Stepwise mutation of a minibinder against an Azospirillaceae antitoxin

The target was the antitoxin of a type II RES/Xre toxin-antitoxin system from Azospirillaceae.

Target sequence: MGRAAARLGGDSAFSTPIRIPADLVRLVTSGFPLASVEALCRTTLSVEELHRLVIPKRTLAHRKARGEPLSPEESDRALRIARIAALADDVFADVGAATQWLRRPTRALDGRAPLDLLASEAGAAIVEDLLMRIAHGIAA

Starting binder sequence: SEESESEEEIEEELLMWILTYHIQRVKKRMKKAPEEEQERYREIIEKLERLLDNGEYKEGLQLAKDAGLI

Structure prediction before any mutation:
């Protein structure tokens, strides 16, 4: 899906074209370029959220100093967040509503904001399920 | 009971987001609709938003269903 790739910088951040979702998956194992971190901050996360959810501040400084990409784990977290943010935008069809929803403490998530659950695969699956329930009108 | 109240609060919260979802979809449909149809959409959206603001989520969803929008 191209909207998740766009949040990560698309063709301006990645040296190879991202044409299908599998292209992003292959890039996770290689590690995303640091330009994708900058793009994620422009499109999706505050700096504080980035360091809390994707890559700690000191770790990012280390990557920059060494010219290294994100690790596969950091790349997977970035992809997960970009994918879920794009899904929320699709579901609500409104950037403001999607942005608000991602950050609003939610009783269905035990008082957690959906964004805060995206640090793990299990949390992201729960958030994705919640978005699908909303889109399909499933309150229970 | 405390569990029953928590489940009711979660259901109400989800109904709020479901209604929010449908209002946004109706707004998107209105933007693509011919100009002569847009006043009908505006009237329905106003009613739905009033019900959302009042916490009458089931009523809002029913109105949308009756209008053929969901």
């Amino acid at each position: 899906m191209g909207r998740a790739a766009a949040r990560l910088g698309g063709d301006s951040a990645f040296s190879t074209p991202i044409r299908i979702p599998a292209d992003l998956v292959r890039l996770v194992t290689s590690g995303f370029p640091l330009a994708s971190v900058e793009a994620l901050c422009r499109t999706t996360l505050s700096v504080e959220e980035l360091h809390r959810l994707v890559i700690p501040k000191r770790t990012l400084a280390h990557r920059k100093a060494r010219g290294e990409p994100l690790s596969p784990e950091e790349s997977d977290r970035a992809l997960r967040i970009a994918r879920i943010a794009a899904l929320a935008d699709d579901v609500f069809a409104d950037v403001g509503a999607a942005t608000q929803w991602l950050r609003r403490p939610t009783r269905a998530l035990d008082g957690r904001a959906p964004l805060d659950l995206l640090a793990s695969e299990a949390g992201a699956a729960i958030v994705e399920d919640l978005l699908m329930r909303i889109a399909h009108g499933i309150a229970a | 009971s405390e569990e029953s109240e928590s489940e009711e609060e979660i259901e109400e919260e989800l109904l709020m987001w479901i209604l929010t979802y449908h209002i946004q979809r109706v707004k998107k449909r209105m933007k693509k609709a011919p100009e002569e149809e847009q006043e009908r959409y505006r009237e329905i959206i106003e009613k739905l938003e009033r019900l959302l603001d009042n916490g009458e989520y089931k009523e809002g969803l029913q109105l949308a269903k009756d209008a053929g929008l969901i």

All structures and all changes in binding described here came from prediction, not from measurement.

The first step combined I10E, E11R, Y21K and R25Q, and the variant ranked far worse than the starting design. All four positions lay on the binder's first helix. Ile10 had rested against target Arg107 and Ala108, Glu11 had grazed target Ala139, Tyr21 had covered target Val91, Ile134 and Ala135, and Arg25 had hydrogen-bonded to the backbone of target Asp90. The variant could not be placed reliably on the target, and no single mutation could be blamed.

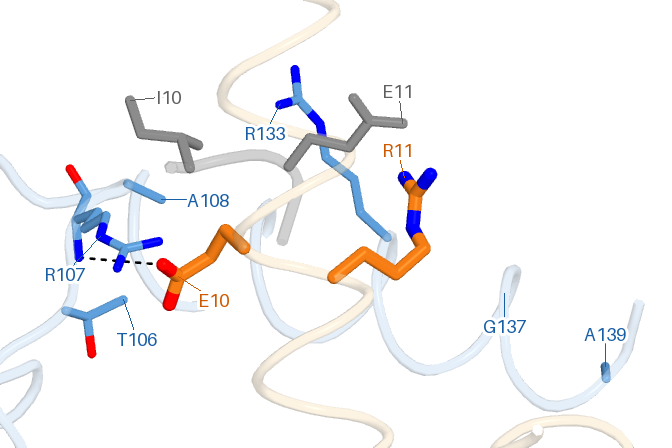
I10E and E11R near target Arg107, Ala108 and Ala139, with old side chains in gray, new ones in orange and target residues in blue. The close-ups each come from a single predicted structure, whose polar contacts are dashed; some don't hold up in repeat predictions, and the text doesn't count them.

T20I, tested alone, outperformed the starting design in silico. Both threonine and isoleucine at this first-helix position lay against target Phe92, but isoleucine probably suited the aromatic ring better because it is wholly nonpolar. Binder Trp17 also gained contact with target Gln100, and binder Arg25 bonded to the backbone of target Val91. This variant became the working design.

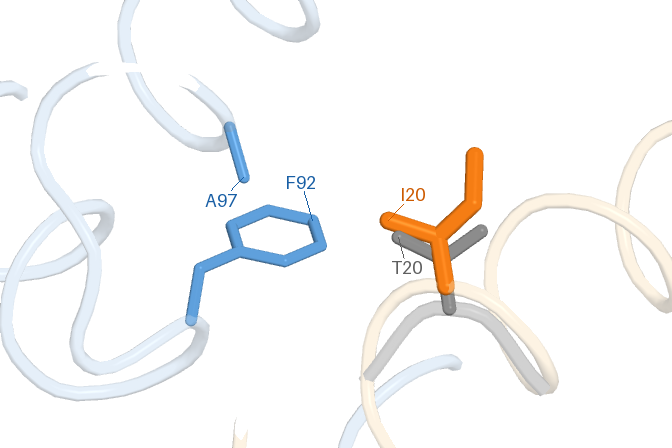
T20I beside target Phe92 and Ala97.

E9D, E11F, E13F and I18N together were computed to be strongly unfavorable. In the working design, binder Glu9 formed a salt bridge with target Arg107, Glu13 bonded to the backbone of target Arg107 and Ala108, and Glu11 and Ile18 touched target Ala139, with Ile18 also covering Ile134 and Gly137. No dependable complex emerged. Phenylalanine cannot reproduce glutamate's side-chain hydrogen bonds, and asparagine is a poor match for a nonpolar patch, so either might have contributed.

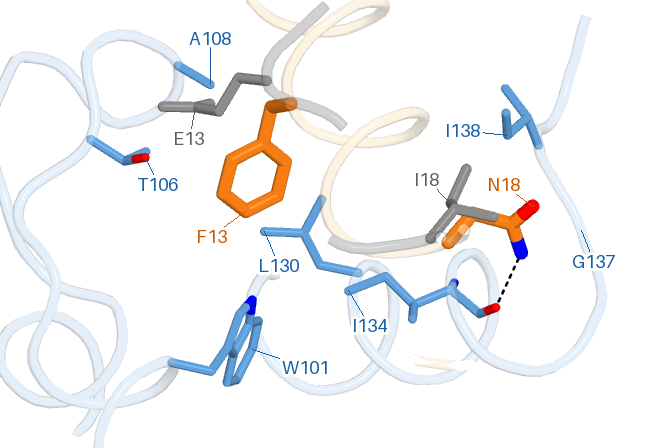
E13F and I18N among target Thr106, Ala108, Ile134 and Gly137.

The next step made only I10E, which ranked worse. Binder Glu10 still lay against target Arg107 and Ala108, suggesting that nonpolar packing was worth more here than another negative charge near the arginine. Further along the helix, binder Met16 and Gln24 lost contact with target Arg104 and Ala97, respectively. Ile10 was retained.

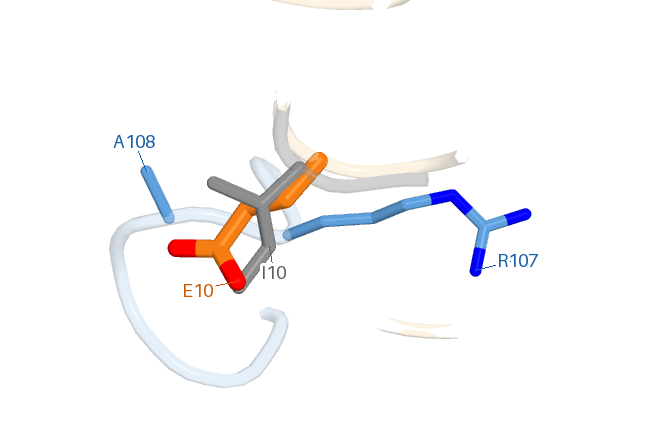
I10E next to target Arg107 and Ala108.

A variant carrying E9L, E13R, I18F and K28W underperformed by a wide margin in silico. It removed both binder glutamates that engaged target Arg107, replacing one with a like, potentially repulsive charge. It also put aromatic rings at binder position 18, over target Ile134 and Gly137, and at position 28, which had only brushed target Ala93. Its binding mode was uncertain, leaving charge repulsion and crowding as possible explanations.

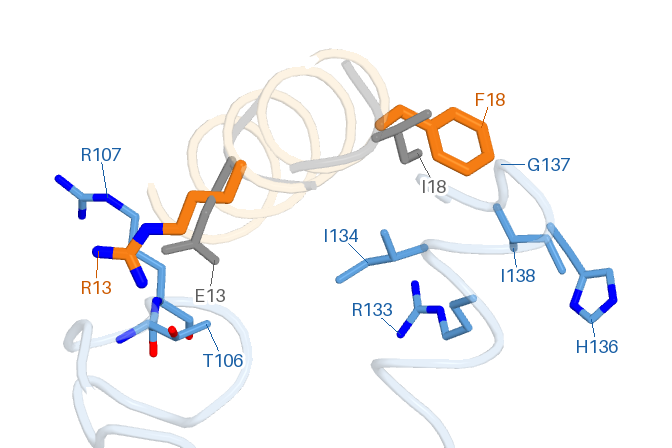
E13R and I18F, overlaid on the earlier design's pose, near target Thr106, Arg107, Ile134 and Gly137.

L14F, I18V, Q24G and P34E were jointly computed to be favorable. Binder Leu14 had reached only target Ala139, whereas Phe14 spread across Arg133, Ile134, Gly137, Ile138 and Ala139. One helical turn away, the smaller binder Val18 kept target Ile134 and Gly137, perhaps leaving room for the ring. Binder Gly24 gave up the glutamine's contacts with target Asp94 and Ala97, and loop position 34 had no lasting target contact in either form. The broader packing was a plausible source of the gain, although no mutation was isolated. All four entered the working design.

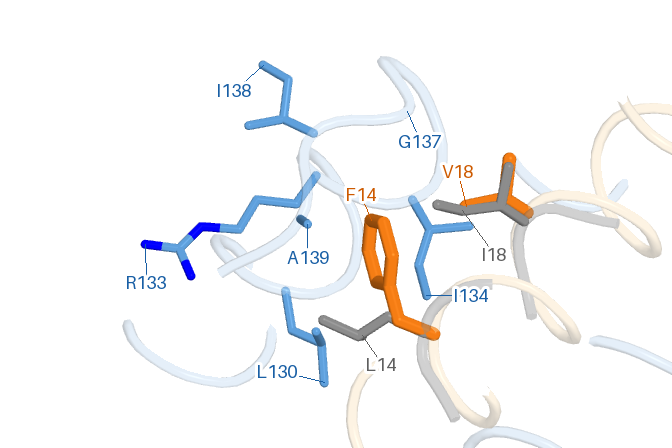
L14F and I18V against target Arg133, Ile134, Gly137, Ile138 and Ala139.

With F14L and G24L, the design ranked much worse. Binder Leu14 covered only target Arg133 and Ile134, while Leu24 pressed on target Asp94 where glycine had hardly met the surface. Binder Ile10, Ile20 and Tyr21 lost target Arg107, Phe92 and Val91, respectively, despite some new contacts elsewhere. The smaller footprint at 14, the added bulk at 24, or both may have unsettled the helix's fit.

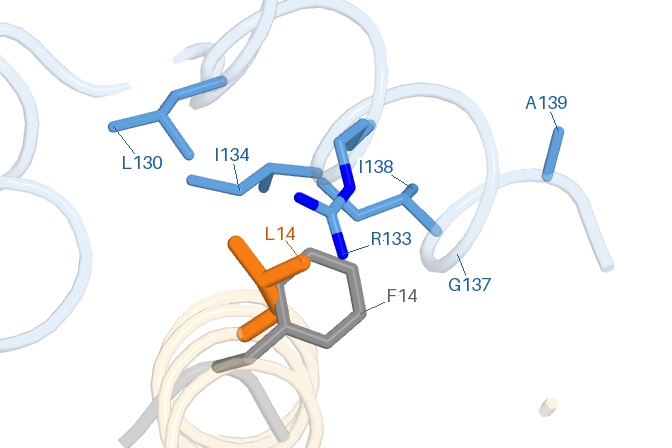
F14L facing target Arg133, Ile134, Gly137, Ile138 and Ala139.

The pair Y21K and R25Q greatly outperformed the working design in silico. Binder Lys21 kept the tyrosine's packing on target Val91, Phe92, Ile134 and Ala135, and bonded to the backbone of Ile134 as well as Ala135. These two residues end a target helix, where exposed carbonyls would be expected to welcome a positive amine. Binder Arg25 had by now no persistent contact, but Gln25 bonded to the backbone of target Asp90 and Val91 and touched Ala93. Binder Leu15 and Val18 also reached target Ile138. Both mutations were carried forward. Both had also appeared in the first step, showing how accompanying mutations or a different background can mask a useful pair.

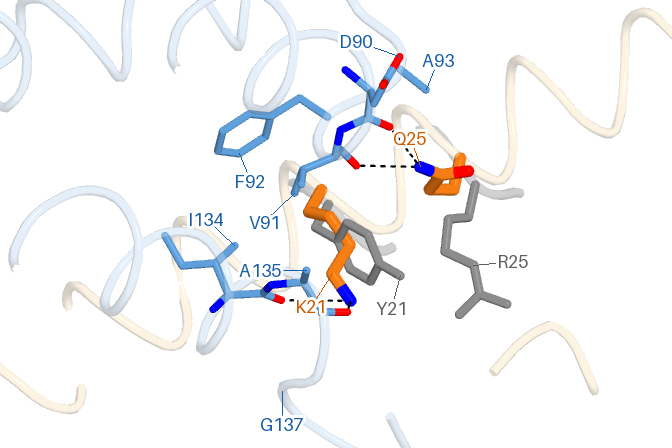
Y21K and R25Q among target Asp90, Val91, Phe92, Ala93, Ile134 and Ala135.

I20V with L61I left the ranking essentially unchanged. Binder Val20 still met target Phe92, consistent with a small branched hydrocarbon being sufficient there. Ile61, on the binder's third helix, lost the leucine's contact with target Ile138, as did binder Leu15 and Val18, so those contacts seemed dispensable. Neither mutation was adopted.

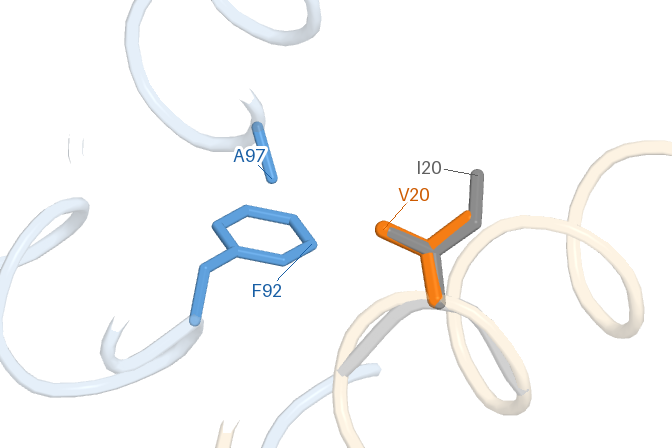
I20V beside target Phe92 and Ala97.

Q38R was computed to be about neutral. This position on the binder's second helix made no sustained target contact as either glutamine or arginine, which probably explained the indifference. Gln38 stayed.

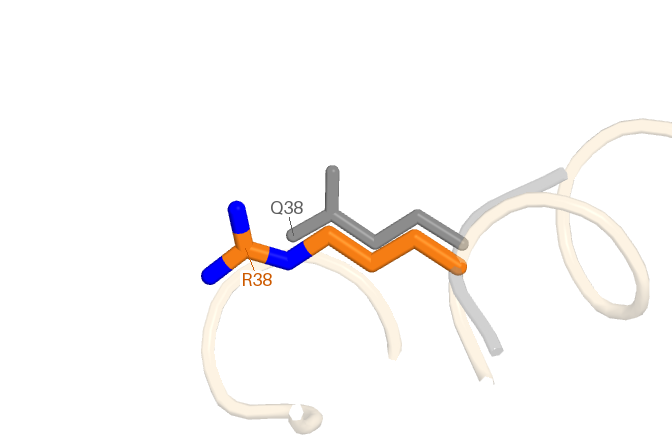
Q38R, with no target residue near enough to be drawn.

Combining E9D, V18M, K21L and G24I was computed to be highly unfavorable. The mutations shortened the binder's salt-bridge partner for target Arg107, lengthened the side chain over target Gly137, removed the amine facing the target Ile134 and Ala135 backbone, and added bulk near target Phe92 and Ala93. With no trustworthy model of the complex, their effects could not be separated.

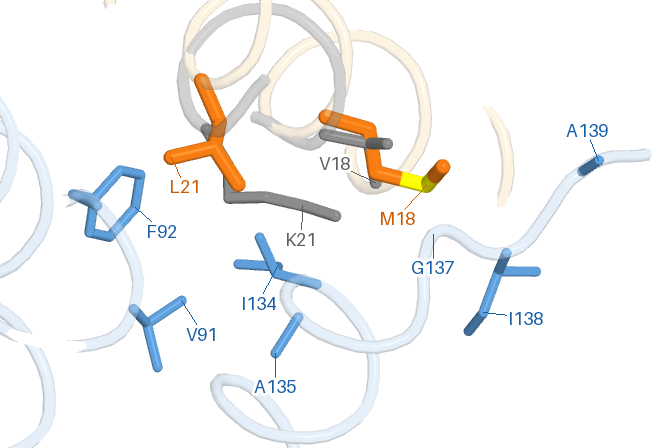
K21L and V18M near target Val91, Phe92, Ile134, Ala135 and Gly137.

K21Y and Q25K ranked far below the working design. Binder Tyr21 kept a hydrogen bond to the backbone of target Ala135 but lost the one to Ile134, along with packing on Phe92. Binder Lys25 made none of the glutamine's contacts with target Asp90, Val91 and Ala93. The loss of backbone bonds at both positions was the likely cost, and a nearby target aspartate was not enough to engage the lysine.

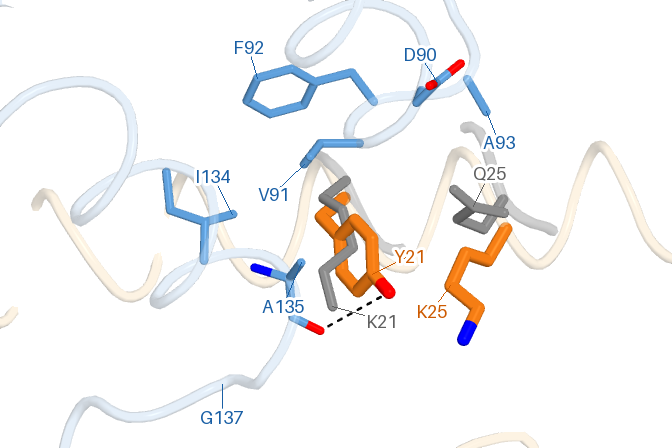
K21Y and Q25K near target Asp90, Val91, Ala93, Ile134 and Ala135.

The step comprising I10E, V18I, K21Y and K28L underperformed heavily in silico. Binder Glu10 lost target Ala108, Ile18 kept only target Gly137, and Leu28 no longer reached target Ala93. Binder Tyr21 packed as lysine had but made neither backbone bond, and binder Glu13 and Gln25 lost their bonds to target Ala108 and Asp90, respectively. The interface thus appeared to loosen at both ends. Of these mutations, only I10E had been shown to be unfavorable alone.

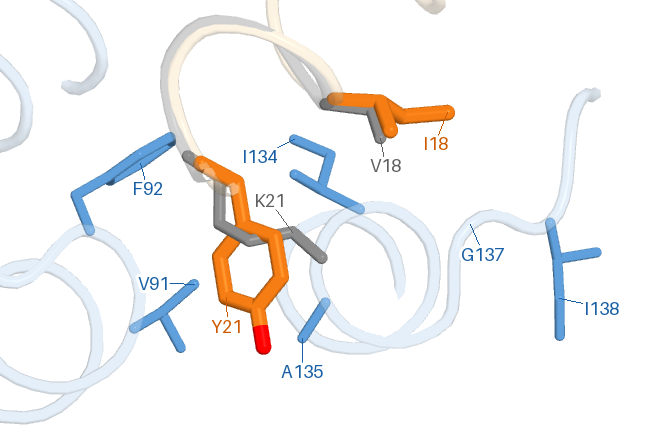
K21Y and V18I against target Val91, Phe92, Ile134, Ala135 and Gly137.

For L15E with K21L, the ranking was again far worse. Binder Leu21 touched the same target residues as lysine but made no hydrogen bonds, and binder Gln25 lost its bond to target Asp90. Binder Glu15 left target Ile138. Because that contact had been lost earlier at no evident cost, the missing amine was the likelier cause, though the new charge at 15 could not be excluded.

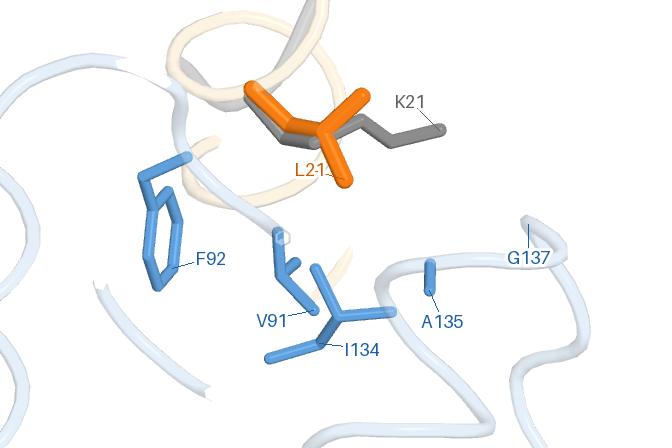
K21L between target Val91, Phe92, Ile134 and Ala135.

I10M and E13Q together were computed to be unfavorable. Binder Met10 preserved the contacts with target Arg107 and Ala108. Binder Gln13 bonded to the target backbone at Pro105 and Arg107 instead of Arg107 and Ala108, and no longer packed on Thr106 or Arg107. A carboxylate can accept bonds from consecutive backbone NH groups, so the neutral amide may have gripped this loop less well, although methionine could have shared the blame.

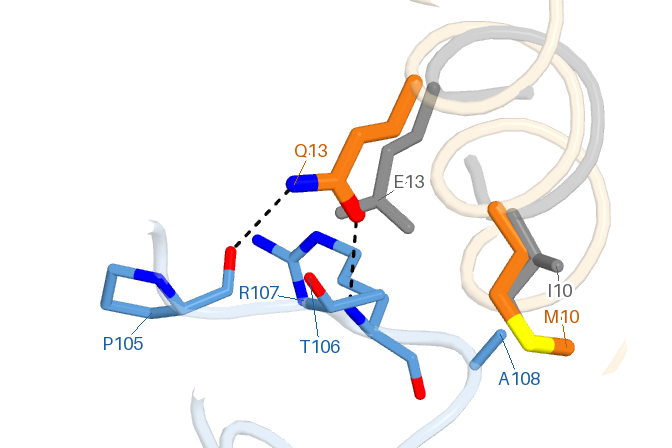
E13Q and I10M along target Pro105, Thr106, Arg107 and Ala108.

Pairing K21Y with L63F gave a variant that greatly underperformed in silico. Binder Tyr21 lost both its packing and its hydrogen bond to target Ile134, and binder Gln25 again released target Asp90. Position 63, on the binder's third helix, stayed away from the target, which pointed to the loss of lysine, though an effect on the binder's own fold remained possible.

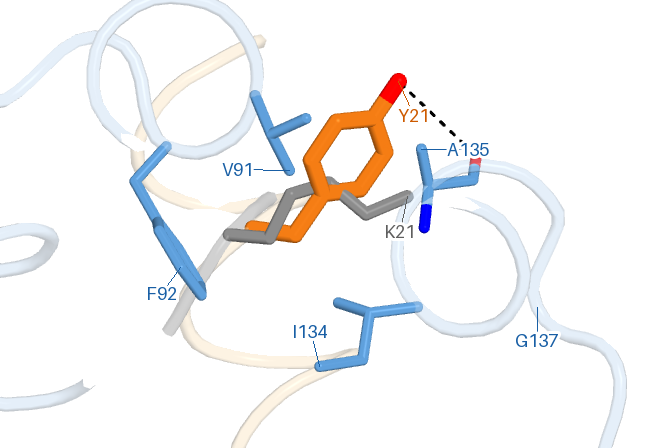
K21Y near target Val91, Phe92, Ile134 and Ala135.

The best design overall was therefore the one reached with Y21K and R25Q, which also carried L14F, I18V, T20I, Q24G and P34E. It ranked far better than the starting design, and its interface was modelled with confidence.

Final binder sequence: SEESESEEEIEEEFLMWVLIKHIGQVKKRMKKAEEEEQERYREIIEKLERLLDNGEYKEGLQLAKDAGLI

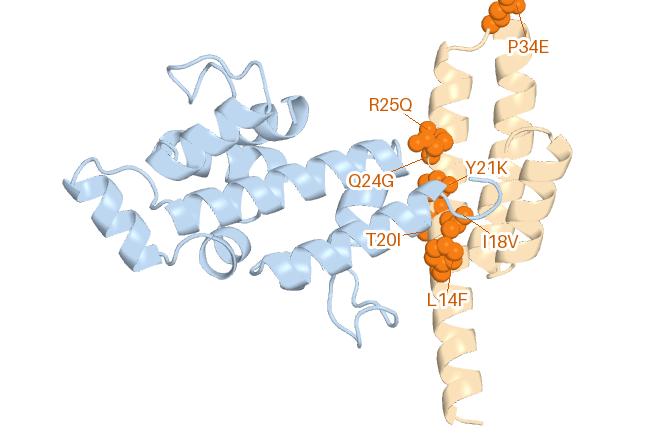
The final complex, with the target in pale blue, the binder in pale orange and side chains that differ from the start as orange spheres.

The predictions favored a binder that presented one helix with a nonpolar middle and polar anchors at either end. At one end, binder Glu9 and Glu13 engaged the charge and backbone of the target's Arg107 loop, with Ile10 packed alongside. In the middle, aromatic Phe14 covered target Arg133 and Ile134, compact Val18 lay over target Gly137, and isoleucine or valine at 20 met target Phe92. Binder Trp17, never mutated, spanned target Phe92, Trp101, Arg104 and Ile134. At the other end, binder Lys21 bonded to the backbone of target Ile134 and Ala135, and Gln25 to that of Asp90 and Val91. The predictions disfavored glutamate at binder position 10 and, with less certainty because these mutations came in combinations, tyrosine or leucine at 21, lysine at 25, replacement of Glu9 or Glu13, and renewed bulk at 18 or 24.